A protein surface that mixes exposed hydrocarbon with carboxylates poses an awkward chemical problem: a partner has to cover the greasy parts without stripping water from charges it cannot compensate. This site on a bacterial hydrogenase maturation protease is such a surface, largely helical, with alanine, leucine, proline and tyrosine lying among acidic residues. A helical minibinder of 78 residues was modelled against it.

Target sequence: MPVLVLGLGNVVCTDDGAGIAAIHKLIREYDLPEGVLAVDGGTLGLSLLPLVDSADQVILVDAVSAEGPPGTLVRIEGDDVAPAVYERLSPHQIGVADLLAGASLLDRYPDRVVILGVVPDSIDLGTERTPPVEASIPELVERVVQELTSLGYPPVRSENHDEANDSYAHLARTLGV

Starting binder: MTVLEVILQFIDALYQFEADELRIAEKFMRAFGKGKIRTEEDVERFYNELRPNYDLEQPEVLYNVMMEFIEQIIEAEQ

All structures and changes in binding described here were predicted by computation, not measured.

In the starting model, the binder's first helix laid Ile11, Leu14 and Tyr15 against the target, while its second helix supplied most of the other contacts. A script chose each mutation and applied it to the baseline, meaning the best design up to that point.

In trial 1, the I7K variant probably bound the target far more weakly. Binder Ile7, in the first helix, only grazed target Leu105, yet with lysine there the binder could not be placed reliably. So small a contact hardly explained the loss. The isoleucine may have supported the binder's own hydrophobic packing, where a charge would be costly.

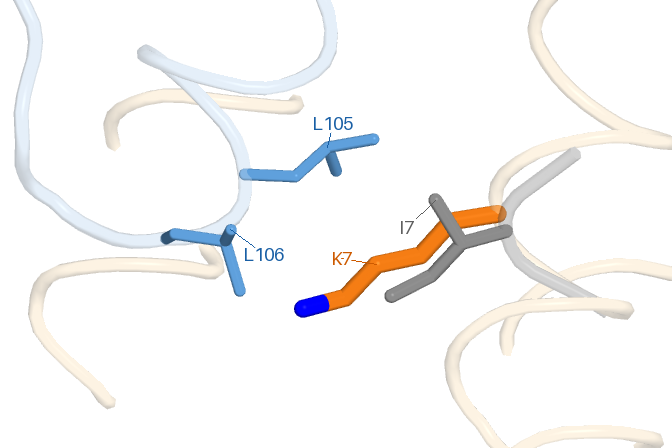
I7K overlaid on the earlier pose near target Leu105 and Leu106, with the old side chain gray, the new one orange and target residues blue. Here and below, any dashes link polar atoms that lie close in one sampled model; the discussion ignores those that don't recur across predictions.

Trial 2 set A31K against the baseline, and the variant was predicted to bind much less tightly. Binder Ala31, in the second helix, had no consistent contact with the target, and the variant gave no dependable complex. The contacts offered no explanation, although a long, charged side chain might not have fitted where a methyl group did.

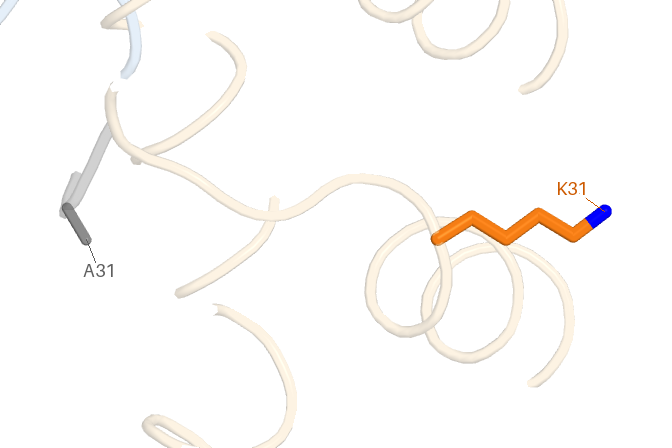
A31K overlaid on the earlier pose, with no target residue near enough to draw.

Trial 3 tried G33S, and modelled binding dropped steeply. Binder Gly33, in the second helix, lay just within reach of target Ser104, Leu105 and Asp107; with serine, the docking became uncertain. Glycine allows close approaches and backbone angles that other residues resist, and either property could have mattered.

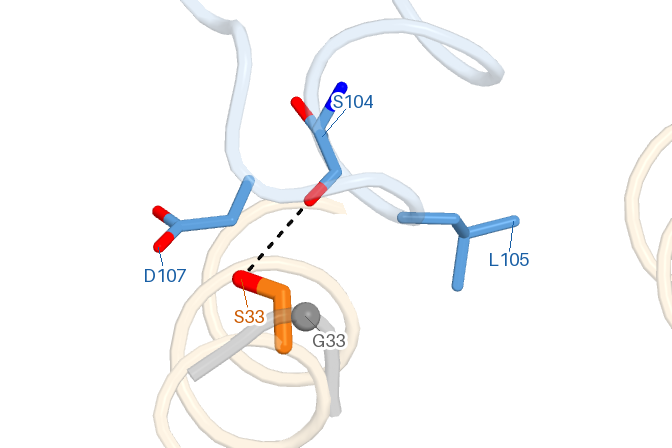
G33S beside target Ser104, Leu105 and Asp107.

Y15T, in trial 4, read as a large loss for predicted binding. Binder Tyr15 had rested against target Tyr86 and hydrogen-bonded to Asp98 and the backbone of Ile94. Threonine also carries a hydroxyl, but presumably held it too close to the helix to reach those partners. No convincing bound arrangement emerged.

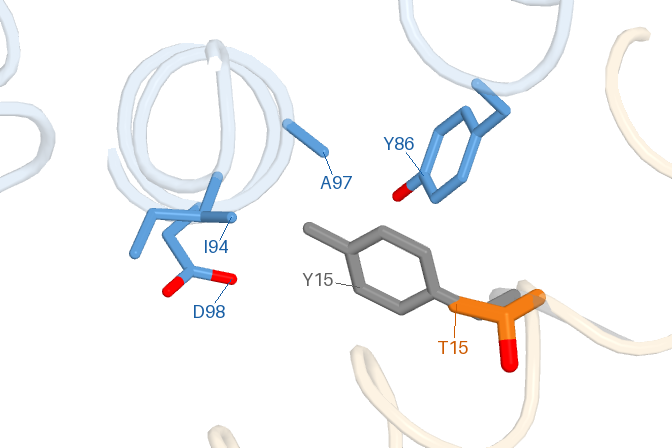
Y15T with target Tyr86, Ile94, Ala97 and Asp98.

As far as computed binding went, K27Q in trial 5 was strongly detrimental. Binder Lys27, in the second helix, had formed a salt bridge with Asp79 in a target loop, whereas neutral glutamine found no lasting partner. Binder Phe69, in the fourth helix, also lost its contact with target Leu105. The charge pair therefore seemed to help seat the wider interface.

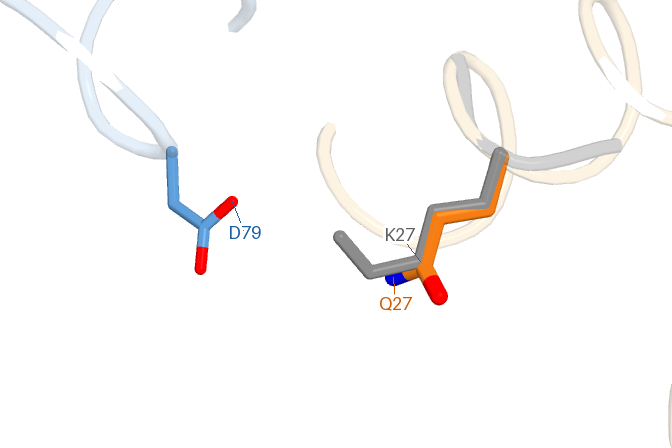
K27Q next to target Asp79.

Following R23D in trial 6, the target was expected to be bound far worse than by the baseline. Binder Arg23, a helical turn before Lys27, had lain against target Asp79 and Pro83, hydrogen-bonded to the Asp79 backbone and formed a salt bridge with Asp80. The variant had no trustworthy placement. A short, negative side chain probably both forfeited those interactions and repelled the target's aspartates.

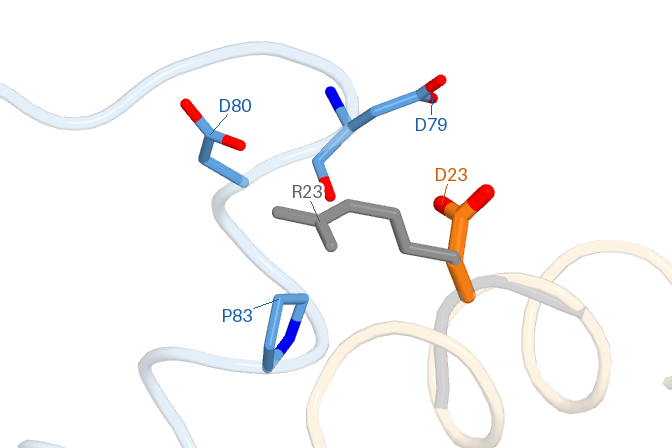
R23D overlaid on the earlier pose near target Asp79, Asp80 and Pro83.

For the A19F variant in trial 7, predicted binding deteriorated sharply. Binder Ala19, at the start of the second helix, had nestled against target Pro83 while its backbone hydrogen-bonded to Glu87. With phenylalanine, the complex was poorly defined. A backbone hydrogen bond demands a close approach, which likely left no room for a ring.

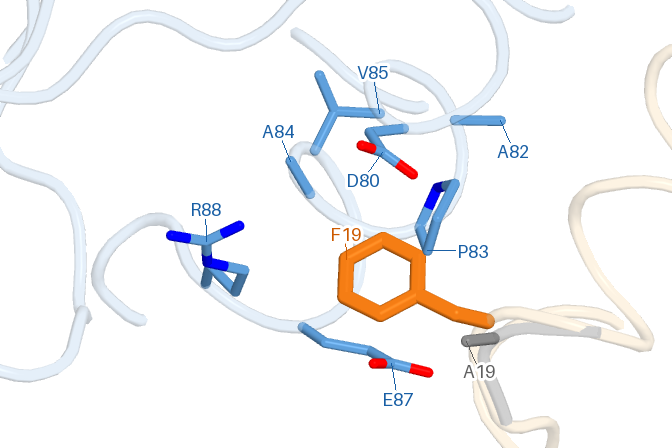
A19F overlaid on the earlier pose among target residues including Pro83, Ala84 and Glu87.

Trial 8 compared F10Y with the baseline, and the variant bound more weakly in the model. Binder Phe10, in the first helix, had brushed target Leu105. Tyrosine kept no regular target contact, although binder Ile7 now settled against that leucine. The added hydroxyl may have been unwelcome in nonpolar surroundings; a contact gained elsewhere did not guarantee a better design.

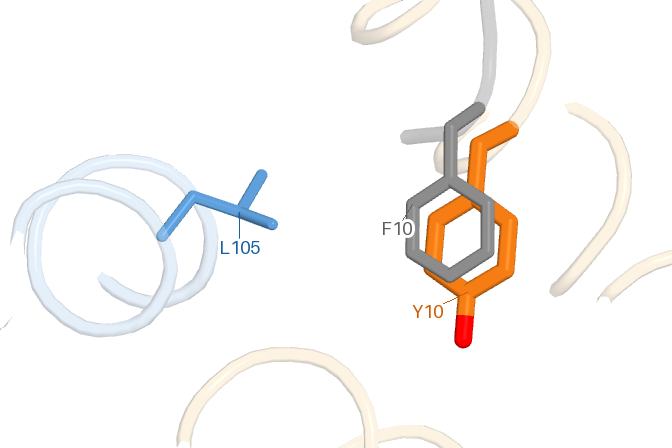
F10Y near target Leu105.

Trial 9 introduced R30M, and computed binding fell a long way. Binder Arg30, in the second helix, had leaned on target Ser104 and Tyr109, and the variant could not be docked with confidence. Methionine preserves much of arginine's length, so the missing ingredient may have been the polar, positive tip, which would suit an acidic neighbourhood even without a salt bridge.

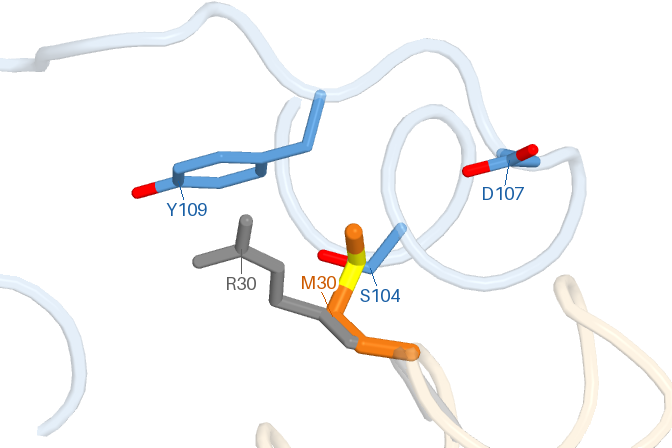
R30M overlaid on the earlier pose near target Ser104, Asp107 and Tyr109.

V3T, in trial 10, amounted to a large gain for predicted binding and became part of the baseline. Neither valine nor threonine at this position, early in the binder's first helix, held a contact with the target. The visible difference was that binder Tyr15 now pressed against target Asp98 as well as hydrogen-bonding to it. Threonine might have subtly changed how the helix sat, but the contacts did not account for the size of the gain.

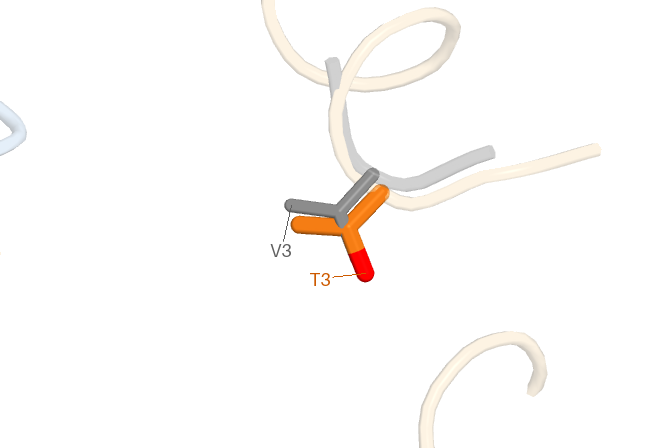
V3T, with no target residue close enough to show.

In terms of modelled binding, I7K was highly detrimental in trial 11, now on the baseline carrying V3T. Binder Ile7 still made only glancing contact with target Leu105, and lysine again left the binding mode unresolved. The threonine a turn away evidently did not make lysine tolerable here.

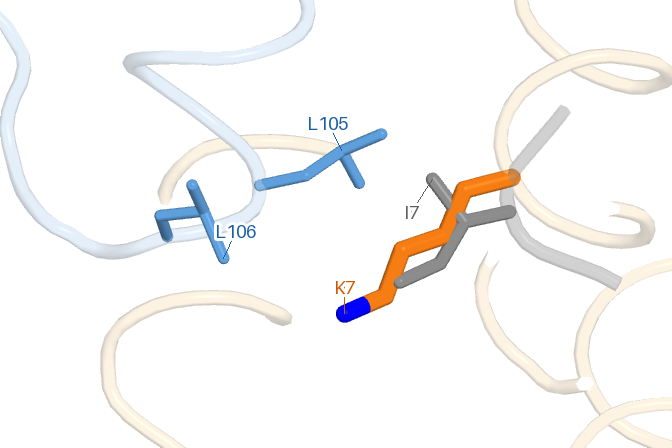
I7K beside target Leu105 and Leu106.

After E26F in trial 12, the target was predicted to be bound better than by the baseline. Binder Glu26, midway along the second helix, had touched target Ala82 and Tyr109 and hydrogen-bonded to Ser104. Phenylalanine gave up the hydrogen bond, kept the other contacts and reached target Tyr86, Leu100 and Ala101. A ring plausibly suited this largely nonpolar patch better than a carboxylate, which is expensive to remove from water. Elsewhere, binder Met29 gained contact with target Ser104, and binder Tyr54, in a loop, formed a hydrogen bond to target Asp79. E26F was carried forward alongside V3T.

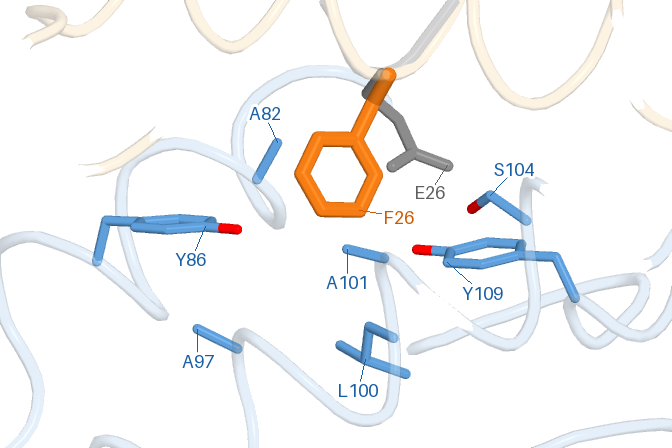
E26F among target Ala82, Tyr86, Leu100, Ala101, Ser104 and Tyr109.

With F26R in trial 13, binding probably deteriorated severely. The binder's ring had sat among target Ala82, Tyr86, Leu100, Ala101 and Tyr109, whereas arginine yielded no credible complex. Both a negative and a positive residue had now fared worse than phenylalanine, suggesting that local hydrophobicity mattered more here than the site's overall acidity.

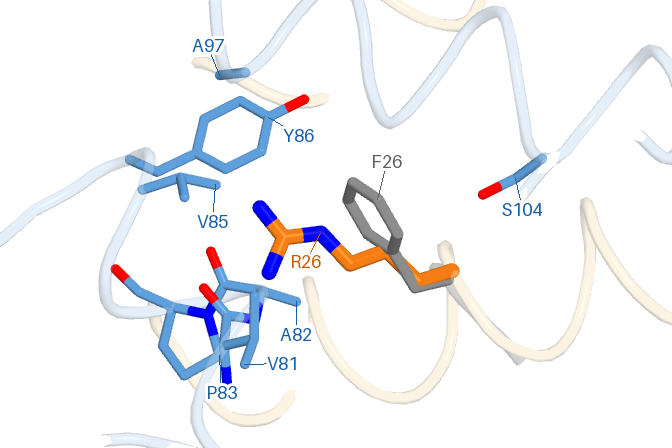
F26R overlaid on the earlier pose among target residues including Ala82, Tyr86, Ala97 and Ser104.

Trial 14 weighed Y15L against the baseline, and the variant's predicted binding was weaker. Leucine at binder position 15 still met target Tyr86, but lost the packing and hydrogen bonds with Ile94 and Asp98. The setback was milder than threonine's, albeit on a different baseline, perhaps because leucine retained some of the ring's nonpolar reach.

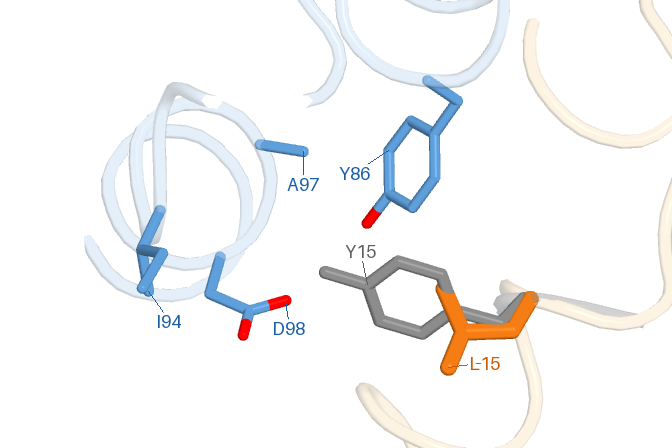
Y15L with target Tyr86, Ile94, Ala97 and Asp98.

Trial 15 applied I7K to the baseline carrying V3T+E26F, and binding dropped heavily, according to the model. The light touch of binder Ile7 on target Leu105 again gave way to an uncertain complex. The same result on each background pointed to a problem with lysine at this position itself.

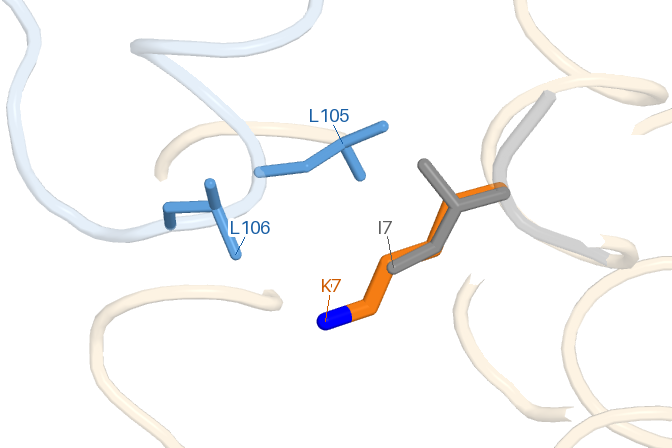
I7K overlaid on the earlier pose near target Leu105 and Leu106.

For predicted binding, E18F in trial 16 was roughly neutral, and the baseline was kept. Binder Glu18, in the loop between the first two helices, had sat near the like charge of target Glu87. Phenylalanine removed that pairing but only skimmed Glu87. Water may already have screened the repulsion, and the ring found little to cover.

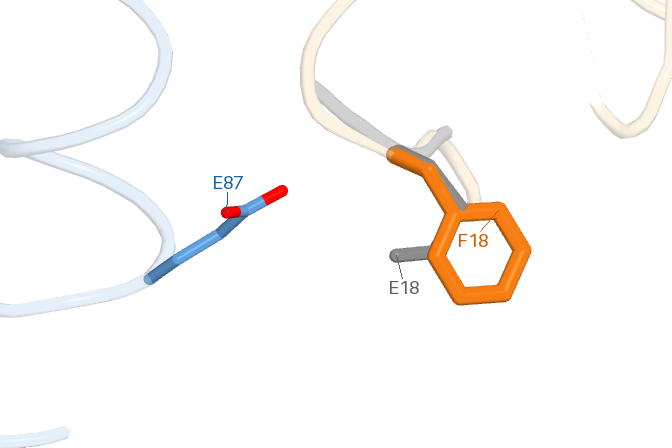
E18F next to target Glu87.

The best design overall was V3T+E26F, which had a confidently modelled interface and was predicted to bind far better than the starting binder.

Final sequence: MTTLEVILQFIDALYQFEADELRIAFKFMRAFGKGKIRTEEDVERFYNELRPNYDLEQPEVLYNVMMEFIEQIIEAEQ

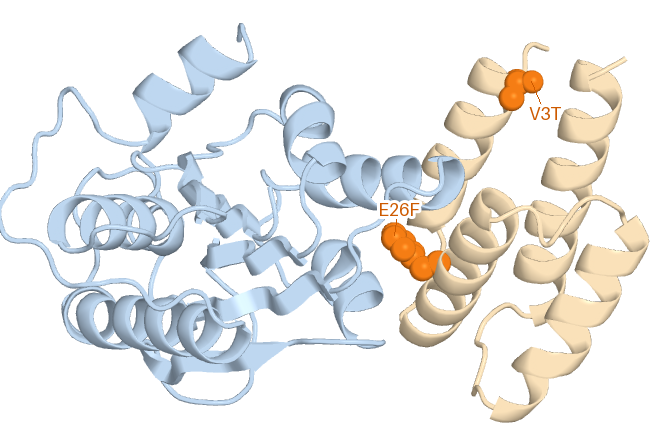
The whole final complex, with the target pale blue, the binder pale orange and the binder's Thr3 and Phe26 side chains as orange spheres.

For this target, the predictions favored a hydrophobic centre flanked by well-placed polar groups. They preferred phenylalanine at binder position 26, against target Ala82, Tyr86, Leu100, Ala101 and Tyr109, and tyrosine at position 15, where it could both pack and hydrogen-bond to target Ile94 and Asp98. They also favored long, positive side chains on the binder: Arg23 and Lys27 facing the target's Asp79 and Asp80 region, and Arg30 beside target Ser104 and Tyr109. Binder Ile11, Leu14, Leu22, Met29, Phe32 and Phe69 supplied further nonpolar contact, and Lys34 paired with target Asp107, though none of these was tested by mutation.

Away from the main contacts, the models favored threonine over valine at binder position 3, and keeping Ile7 and Phe10. They argued against enlarging Ala19, Ala31 or Gly33, shortening Tyr15, removing or reversing the positive charges at positions 23, 27 and 30, and placing a charge at position 7 or 26.